# Designing a minibinder against a bacterial decarboxylase

A protein surface that mixes hydrocarbon with charge poses a chemical problem: a binder must cover the nonpolar side chains without stranding the polar groups beside them. The site studied here, on a bacterial 2-oxo-4-hydroxy-4-carboxy-5-ureidoimidazoline decarboxylase, was such a surface, with isoleucine, leucine and tyrosine set among lysines and aspartates. All structures and binding effects were computed, and none was measured.

Target sequence: MTSRPTDTDTTKASTIQALNALPESELRTQLRACCAANTWVEGMLAARPYADLADLHRQAENLWPSLSEADWLEAFDAHPQIGDINSLKAKYADTQATAGHEQAGASGASDDVLQRLKTQNEAYVARFGFIFIVCATGKSATEMLELLEARLPNTRAQEIDNAAREQAQITHLRLEKLL

Starting minibinder, 77 residues: MTPEERWERVLEEIRRDQGSYIADAIAEIARNAINPKFDIEEVGGDLREFLSLFPQYTPDEVAEMIAAFEAYVRDQR

In silico complex, binder last:
Amino acid sequence: MTSRPTDTDTTKASTIQALNALPESELRTQLRACCAANTWVEGMLAARPYADLADLHRQAENLWPSLSEADWLEAFDAHPQIGDINSLKAKYADTQATAGHEQAGASGASDDVLQRLKTQNEAYVARFGFIFIVCATGKSATEMLELLEARLPNTRAQEIDNAAREQAQITHLRLEKLL
Amino acid sequence: MTPEERWERVLEEIRRDQGSYIADAIAEIARNAINPKFDIEEVGGDLREFLSLFPQYTPDEVAEMIAAFEAYVRDQR
Repeated sequence: MTSRPTDTDTTKASTIQALNALPESELRTQLRACCAANTWVEGMLAARPYADLADLHRQAENLWPSLSEADWLEAFDAHPQIGDINSLKAKYADTQATAGHEQAGASGASDDVLQRLKTQNEAYVARFGFIFIVCATGKSATEMLELLEARLPNTRAQEIDNAAREQAQITHLRLEKLL
Repeated sequence: MTPEERWERVLEEIRRDQGSYIADAIAEIARNAINPKFDIEEVGGDLREFLSLFPQYTPDEVAEMIAAFEAYVRDQR
């Protein structure tokens, strides 16, 4: 056995073995950081040991659609509003000030998008009863606003499904970051 | 530990708790705040309001995160 302690396996394979060896309480904490629905977290714990990264994702992707709406909403409620962080990114983007400081054109455009993003996120919560969920992989404030406004007219049933699909993408990316 | 190392630990904690998107966005905001055209207290106040939205963080924990942010930006300027 000492002749094989470090096989040529990829780092991900070694990391999966480390994940499988974690104390249950530590794995629970790391899984909850990926998706906060308790039923999902406990189902993932029960699925250990994971054979590899693909098996980890397969378990997660099989379990998530089987959950109730209440379980999905538990996961959604653990997210801050994405619009709030994107508004801050836009507000503090490192752009050069010109003569006249905070020139109206640039500031006005940025302020308009930020204000609409805030207002429309509030409208989303008021309409659907949960926050706007989107997997925001490097999207700009303007792109986030476009997505939000495209989804605002949907039915609640449509938005529950849309949010669940976006959460599944978020969960996938977060599971990748565990490794 | 240096202010940069302290801030990196805060970002790692946020990444563990809230995910990569939120942590990366906060890291970007902090890097941009090194530019002295941004008021450290204004940026810190907005980050404090944002971090206070997370029910998992107590006010004292948020205050420590903001102190680490301010120390980091001052050190980098």

In the starting model, binder helices 2 and 3 lay against target I85, L88, K89 and Y92. Binder E28 formed a salt bridge with target K89, while binder E42 and D46 paired with target K91. Each trial made replacements in the incumbent, the best binder so far, and was compared with it.

## Trial 1

R16Q/D17W/I29M left predicted affinity about the same. In helix 1, the new glutamine grazed target K177 and the tryptophan packed against target R174 and K177, where the original residues had contributed little. In helix 2, methionine kept the isoleucine's contacts with target L88 and Y92 but lost K89. Gains and losses may have cancelled.

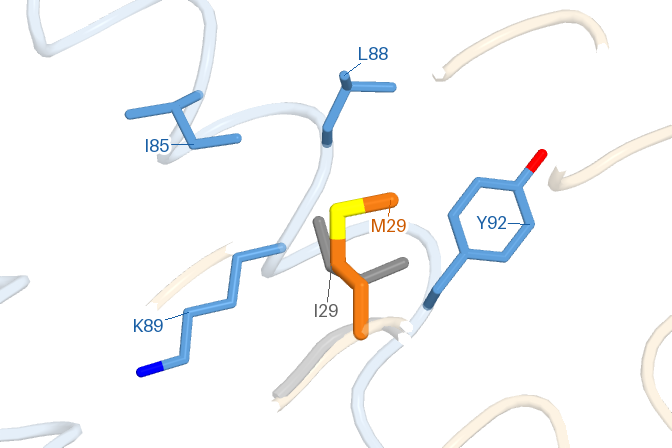
I29M near target L88, K89 and Y92, with the old binder overlaid on the new pose; the old side chain is gray, the new one orange and target residues blue. In every panel, a dashed line is a polar contact in that particular model; the description keeps to bonds found in a majority of the models.

## Trial 2

R15H/Q56N made no appreciable difference in silico. Histidine gave up the arginine's marginal contact with target K177, and asparagine, in the loop after helix 3, began to brush target K12 and A33. The pose shifted, but neither position gained or lost a firm contact.

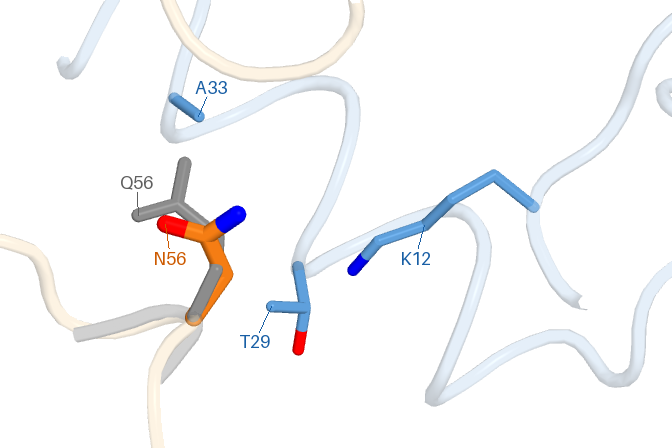
Q56N near target K12, T29 and A33, with the old binder overlaid on the new pose.

## Trial 3

I29L/R31A was predicted to bind about as well as the incumbent. Like methionine, leucine retained target L88 and Y92 without K89, suggesting that position 29 tolerated several nonpolar shapes. Position 31 had no lasting contact before or after. The pose moved and binder D17 paired with target K177, to no net benefit.

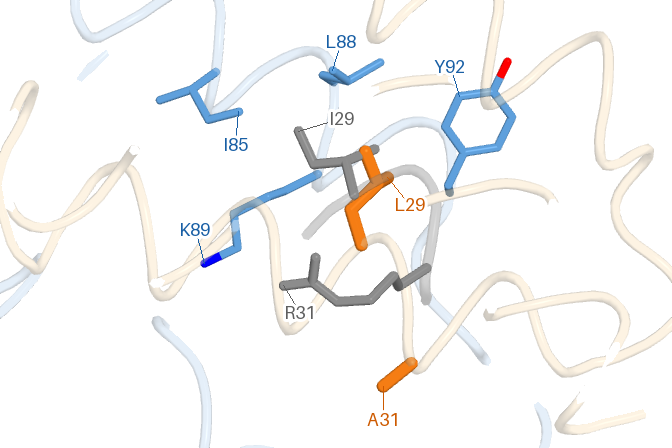
I29L/R31A with target I85, L88, K89 and Y92.

## Trial 4

E42G/D46N was expected to hurt binding. Both helix 3 carboxylates had formed salt bridges with target K91 and D46 had also packed against target L88 and Y92. The variant could not be placed reliably on the target. Removing both of the lysine's partners was a plausible cause, although glycine can also destabilize a helix.

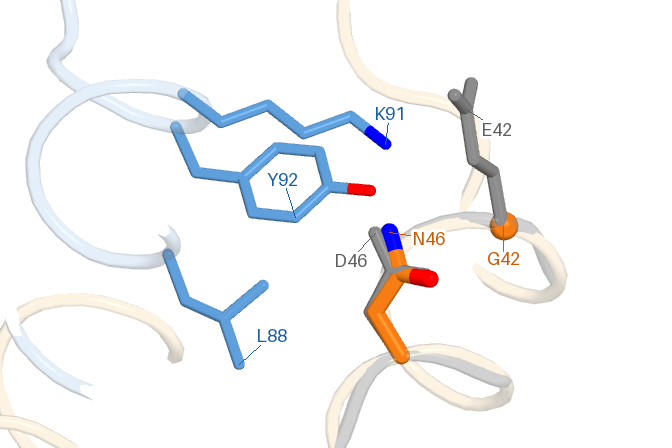
E42G/D46N overlaid on the earlier pose, beside target L88, K91 and Y92.

## Trial 5

With E4R/E49K, predicted affinity held steady. These charge reversals, in helices 1 and 3, fell at positions that made no persistent target contact with either side chain, which probably explained the tolerance. The starting design remained the incumbent.

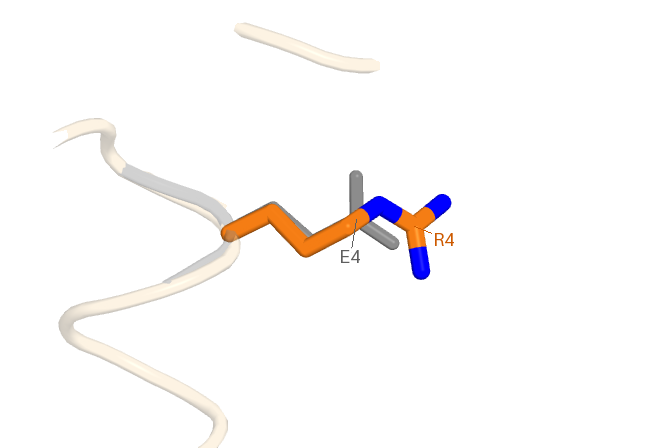
E4R, with the old binder overlaid on the new pose and no target residue close enough to draw.

## Trial 6

A25L/L53K increased predicted affinity and became the incumbent. In helix 2, leucine met target I85 and K89 as alanine had, but offered more hydrocarbon. In helix 3, L53 had only grazed target D84, whereas lysine formed a salt bridge with it and packed against target P80.

The pose also shifted, pairing binder E13 and D17 with target K177 and giving binder R16 a backbone hydrogen bond to target T137. Both replacements suited their neighbors chemically, but their contributions could not be separated.

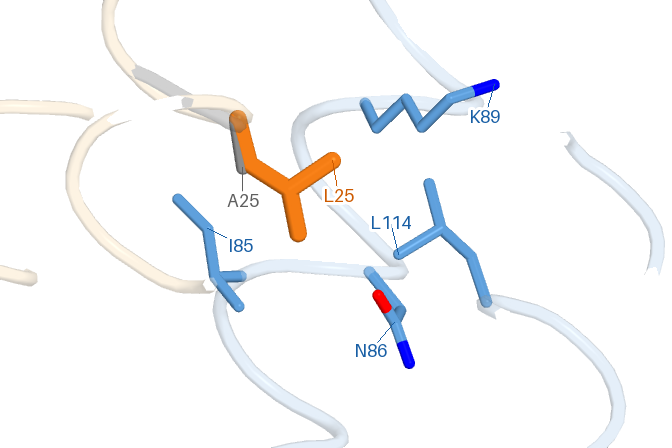
A25L near target I85, N86, K89 and L114, with the old binder overlaid on the new pose.

## Trial 7

N32V/D46H underperformed in silico. At the end of helix 2, N32 had hydrogen-bonded to the backbone of target Y92, which a valine side chain cannot do. Histidine removed the negative charge that D46 had offered target K91. No dependable pose emerged, and either loss could have been responsible.

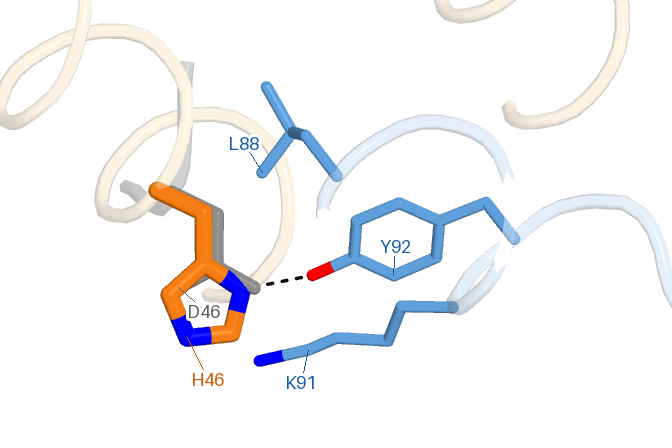
D46H beside target L88, K91 and Y92.

## Trial 8

R16L/Q56E was expected to neither help nor hurt. Leucine preserved the hydrogen bond to target T137, which used the binder's backbone. Glutamate kept the glutamine's packing against target R174, adding a salt bridge to it and a backbone hydrogen bond with target A33. The contacts did not explain why these additions brought no gain.

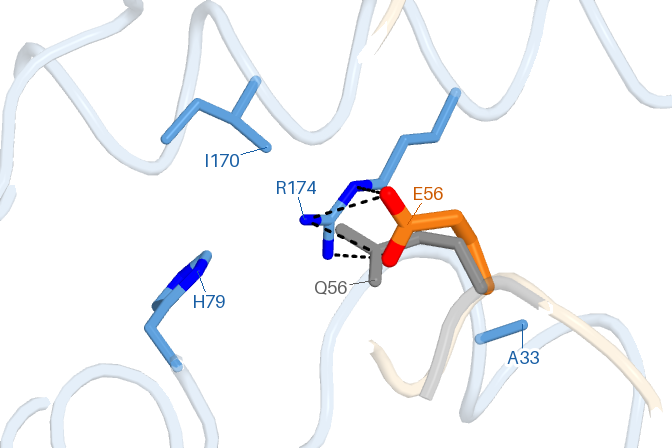
Q56E near target A33, H79, I170 and R174.

## Trial 9

Predicted affinity decreased with L25N/F38R/E42K. L25 had packed against target I85 and K89, and F38, in the loop between helices 2 and 3, against target Y92 and D94. Both became polar, while E42K put a positive charge where an acid had paired with target K91. The pose became uncertain, and all three replacements were plausible causes.

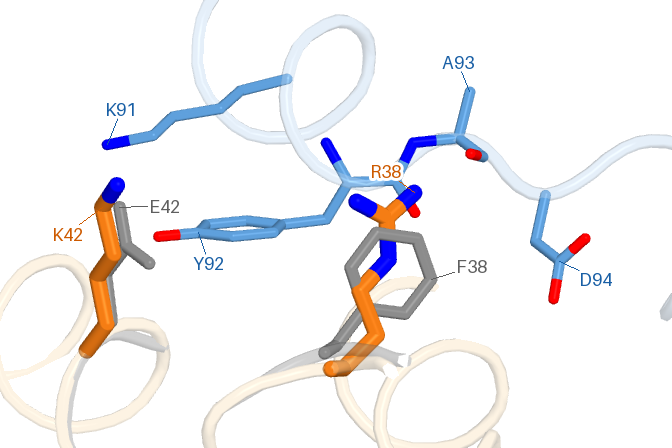
F38R/E42K overlaid on the earlier pose, beside target K91, Y92, A93 and D94.

## Trial 10

E28Q/F50H was predicted to bind worse. Glutamine still packed against target K89 but lost the salt bridge. In helix 3, phenylalanine had covered target D84, I85 and L88, whereas histidine touched P80 and I85. The smaller, more polar ring may have suited this largely nonpolar patch less well, though its effect was not isolated.

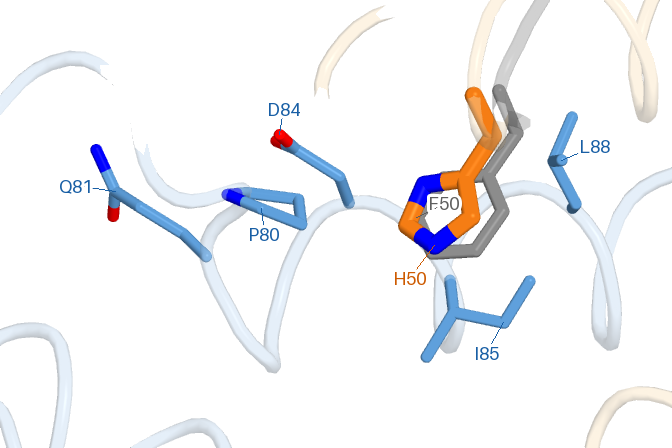
F50H among target P80, D84, I85 and L88.

## Trial 11

R16H/F38K was expected to reduce affinity, and its placement on the target was unresolved. R16 had bonded to target T137 only through its backbone and had already tolerated leucine. Suspicion therefore fell more on position 38, where lysine replaced a ring resting on target Y92 and brought positive charge near target K91.

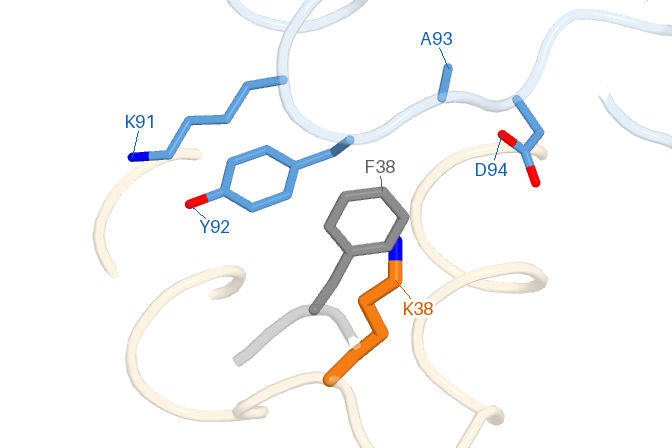
F38K near target K91, Y92, A93 and D94.

## Trial 12

E28Y/K53Y/Q56W sharply decreased predicted affinity. The tyrosines removed the charges paired with target K89 and D84, and tryptophan replaced the glutamine resting on target R174. Bulky rings may have crowded these polar spots, but without a trustworthy pose that remained conjecture.

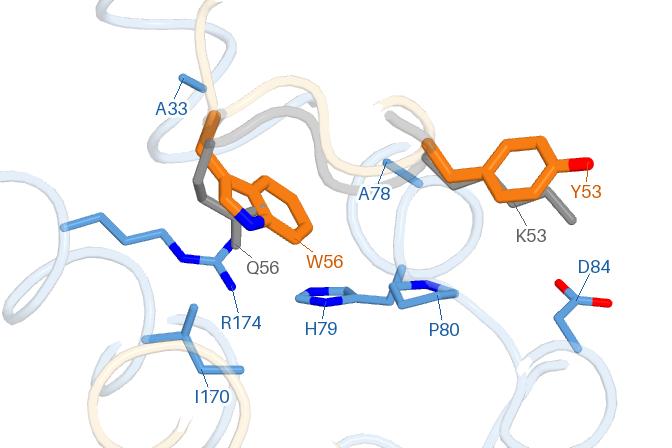
K53Y/Q56W near target A33, P80, D84 and R174.

## Trial 13

S20A/E28V/Q56D outperformed the incumbent by a wide margin in silico and took its place. Early in helix 2, serine's backbone hydrogen bond with target K139 gave way to alanine packing against target S140 and A141. Valine kept contact with target K89 without a salt bridge, so that charge pair appeared dispensable. Aspartate formed salt bridges with both target R174 and K177, where glutamine had merely packed against R174.

Elsewhere, binder Y21 and D24 gained hydrogen bonds to the backbones of target K118 and A109, respectively. Binder I22 moved from target I85 to I82, and binder E13 lost target K177. The gain belonged to the three replacements together and may have reflected this broader reseating.

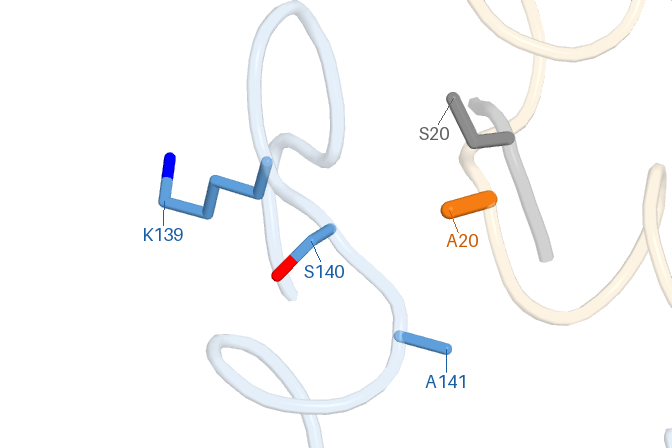
S20A beside target K139, S140 and A141.

## Trial 14

D24L/I29L/E42D was expected to hurt. Leucine at position 24 reached target L114 but lost the aspartate's contact with G108 and its hydrogen bond to A109. Leucine at 29 no longer touched target I85 or K89. The shorter acid at 42 lost its salt bridge to target K91, suggesting that reach mattered as well as charge. I29L had been tolerated earlier, but on a different incumbent.

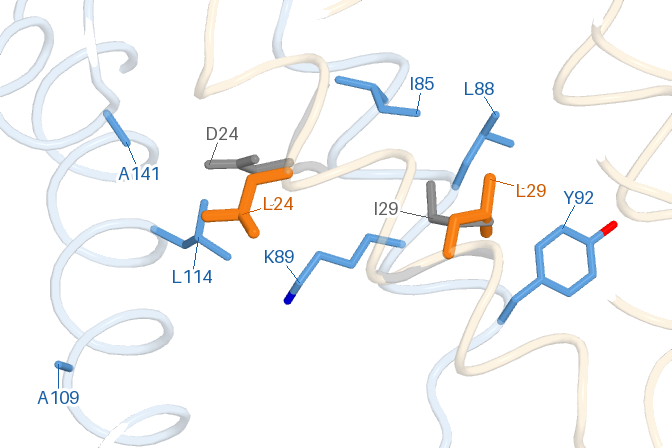
D24L/I29L near target I85, L88, K89, A109 and L114.

## Trial 15

Y21F/F38Y was predicted to bind far worse. Phenylalanine at 21 still packed against target I82, L114 and L117, but lost M144 and the hydrogen bonds to target N86 and the K118 backbone. Tyrosine at 38 kept target Y92 and exchanged packing on A93 for a hydrogen bond to its backbone. Losing the hydroxyl at 21 seemed the likelier cause, although both rings changed together.

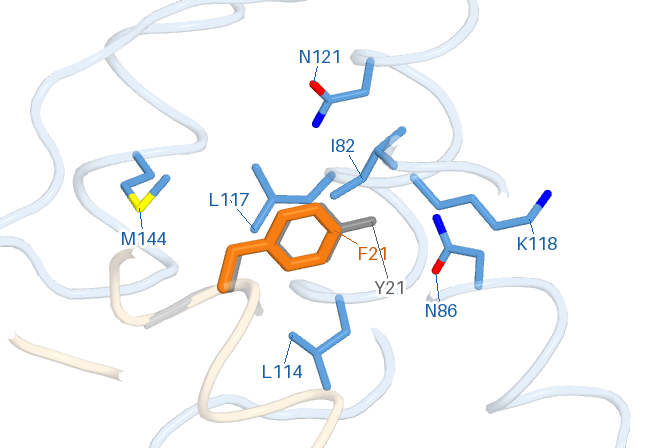
Y21F among target I82, N86, L114, L117, K118 and M144.

## Trial 16

Y21R/K53Y was expected to reduce affinity greatly, and no convincing pose was found. Arginine put a flexible, charged side chain where the ring had packed among target I82, L114, L117 and M144. Tyrosine at 53 again removed the charge facing target D84. Either mismatch could have contributed.

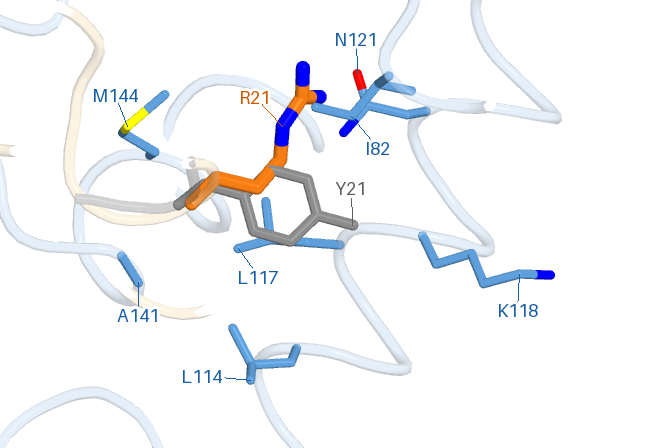
Y21R overlaid on the earlier pose, among target I82, L114, L117 and M144.

## Trial 17

L25I/I26P underperformed badly in silico. Isoleucine kept target I85 and K89 but lost the leucine's contact with L114. I26 had only skimmed target I85, yet proline lacks a backbone NH and may have distorted helix 2. Consistent with that, binder Y21 lost its hydrogen bond to target K118, and binder I22 and D24 lost packing contacts.

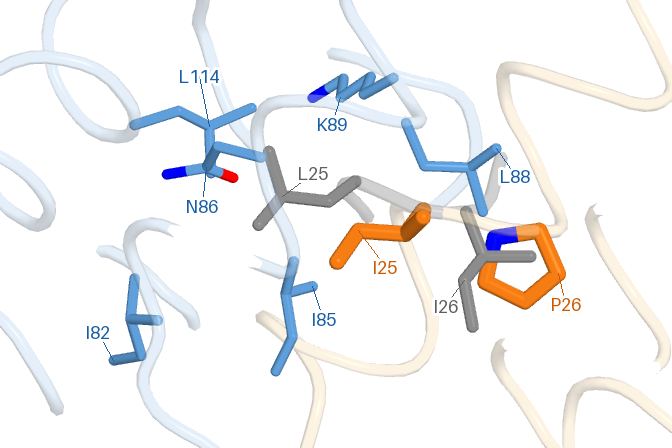
L25I/I26P near target I82, I85, K89 and L114.

## What the predictions favored

The best design came from trial 13 and carried S20A/A25L/E28V/L53K/Q56D. It was predicted to bind far better than the starting design, with a confidently modelled interface.

Final sequence: MTPEERWERVLEEIRRDQGAYIADLIAVIARNAINPKFDIEEVGGDLREFLSKFPDYTPDEVAEMIAAFEAYVRDQR

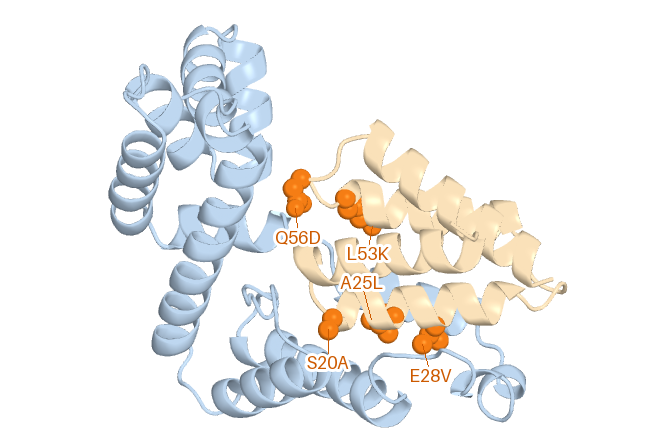
The final complex, with the target pale blue, the binder pale orange and side chains that differ from the start as orange spheres.

Because replacements came in groups, each positional preference was an inference. In helix 2, the predictions favored tyrosine at 21, with its ring among target I82, L114, L117 and M144 and its hydroxyl available for hydrogen bonding. They also favored small alanine at 20 and aliphatic side chains at 25, 28 and 29 against target I85, L88, K89 and Y92. Phenylalanines at 38 and 50 covered target Y92 and I85, respectively.

Around this packing, the favored polar residues had specific partners. Binder D24 and N32 bonded to the target backbone, E42 and D46 paired with target K91, K53 with target D84, and D56 with target R174 and K177.

The predictions argued against removing or shortening the acids facing target K91, placing polar side chains at 25 or 50 or positive charge at 38, replacing Y21, putting an aromatic ring at 53, and introducing proline into helix 2.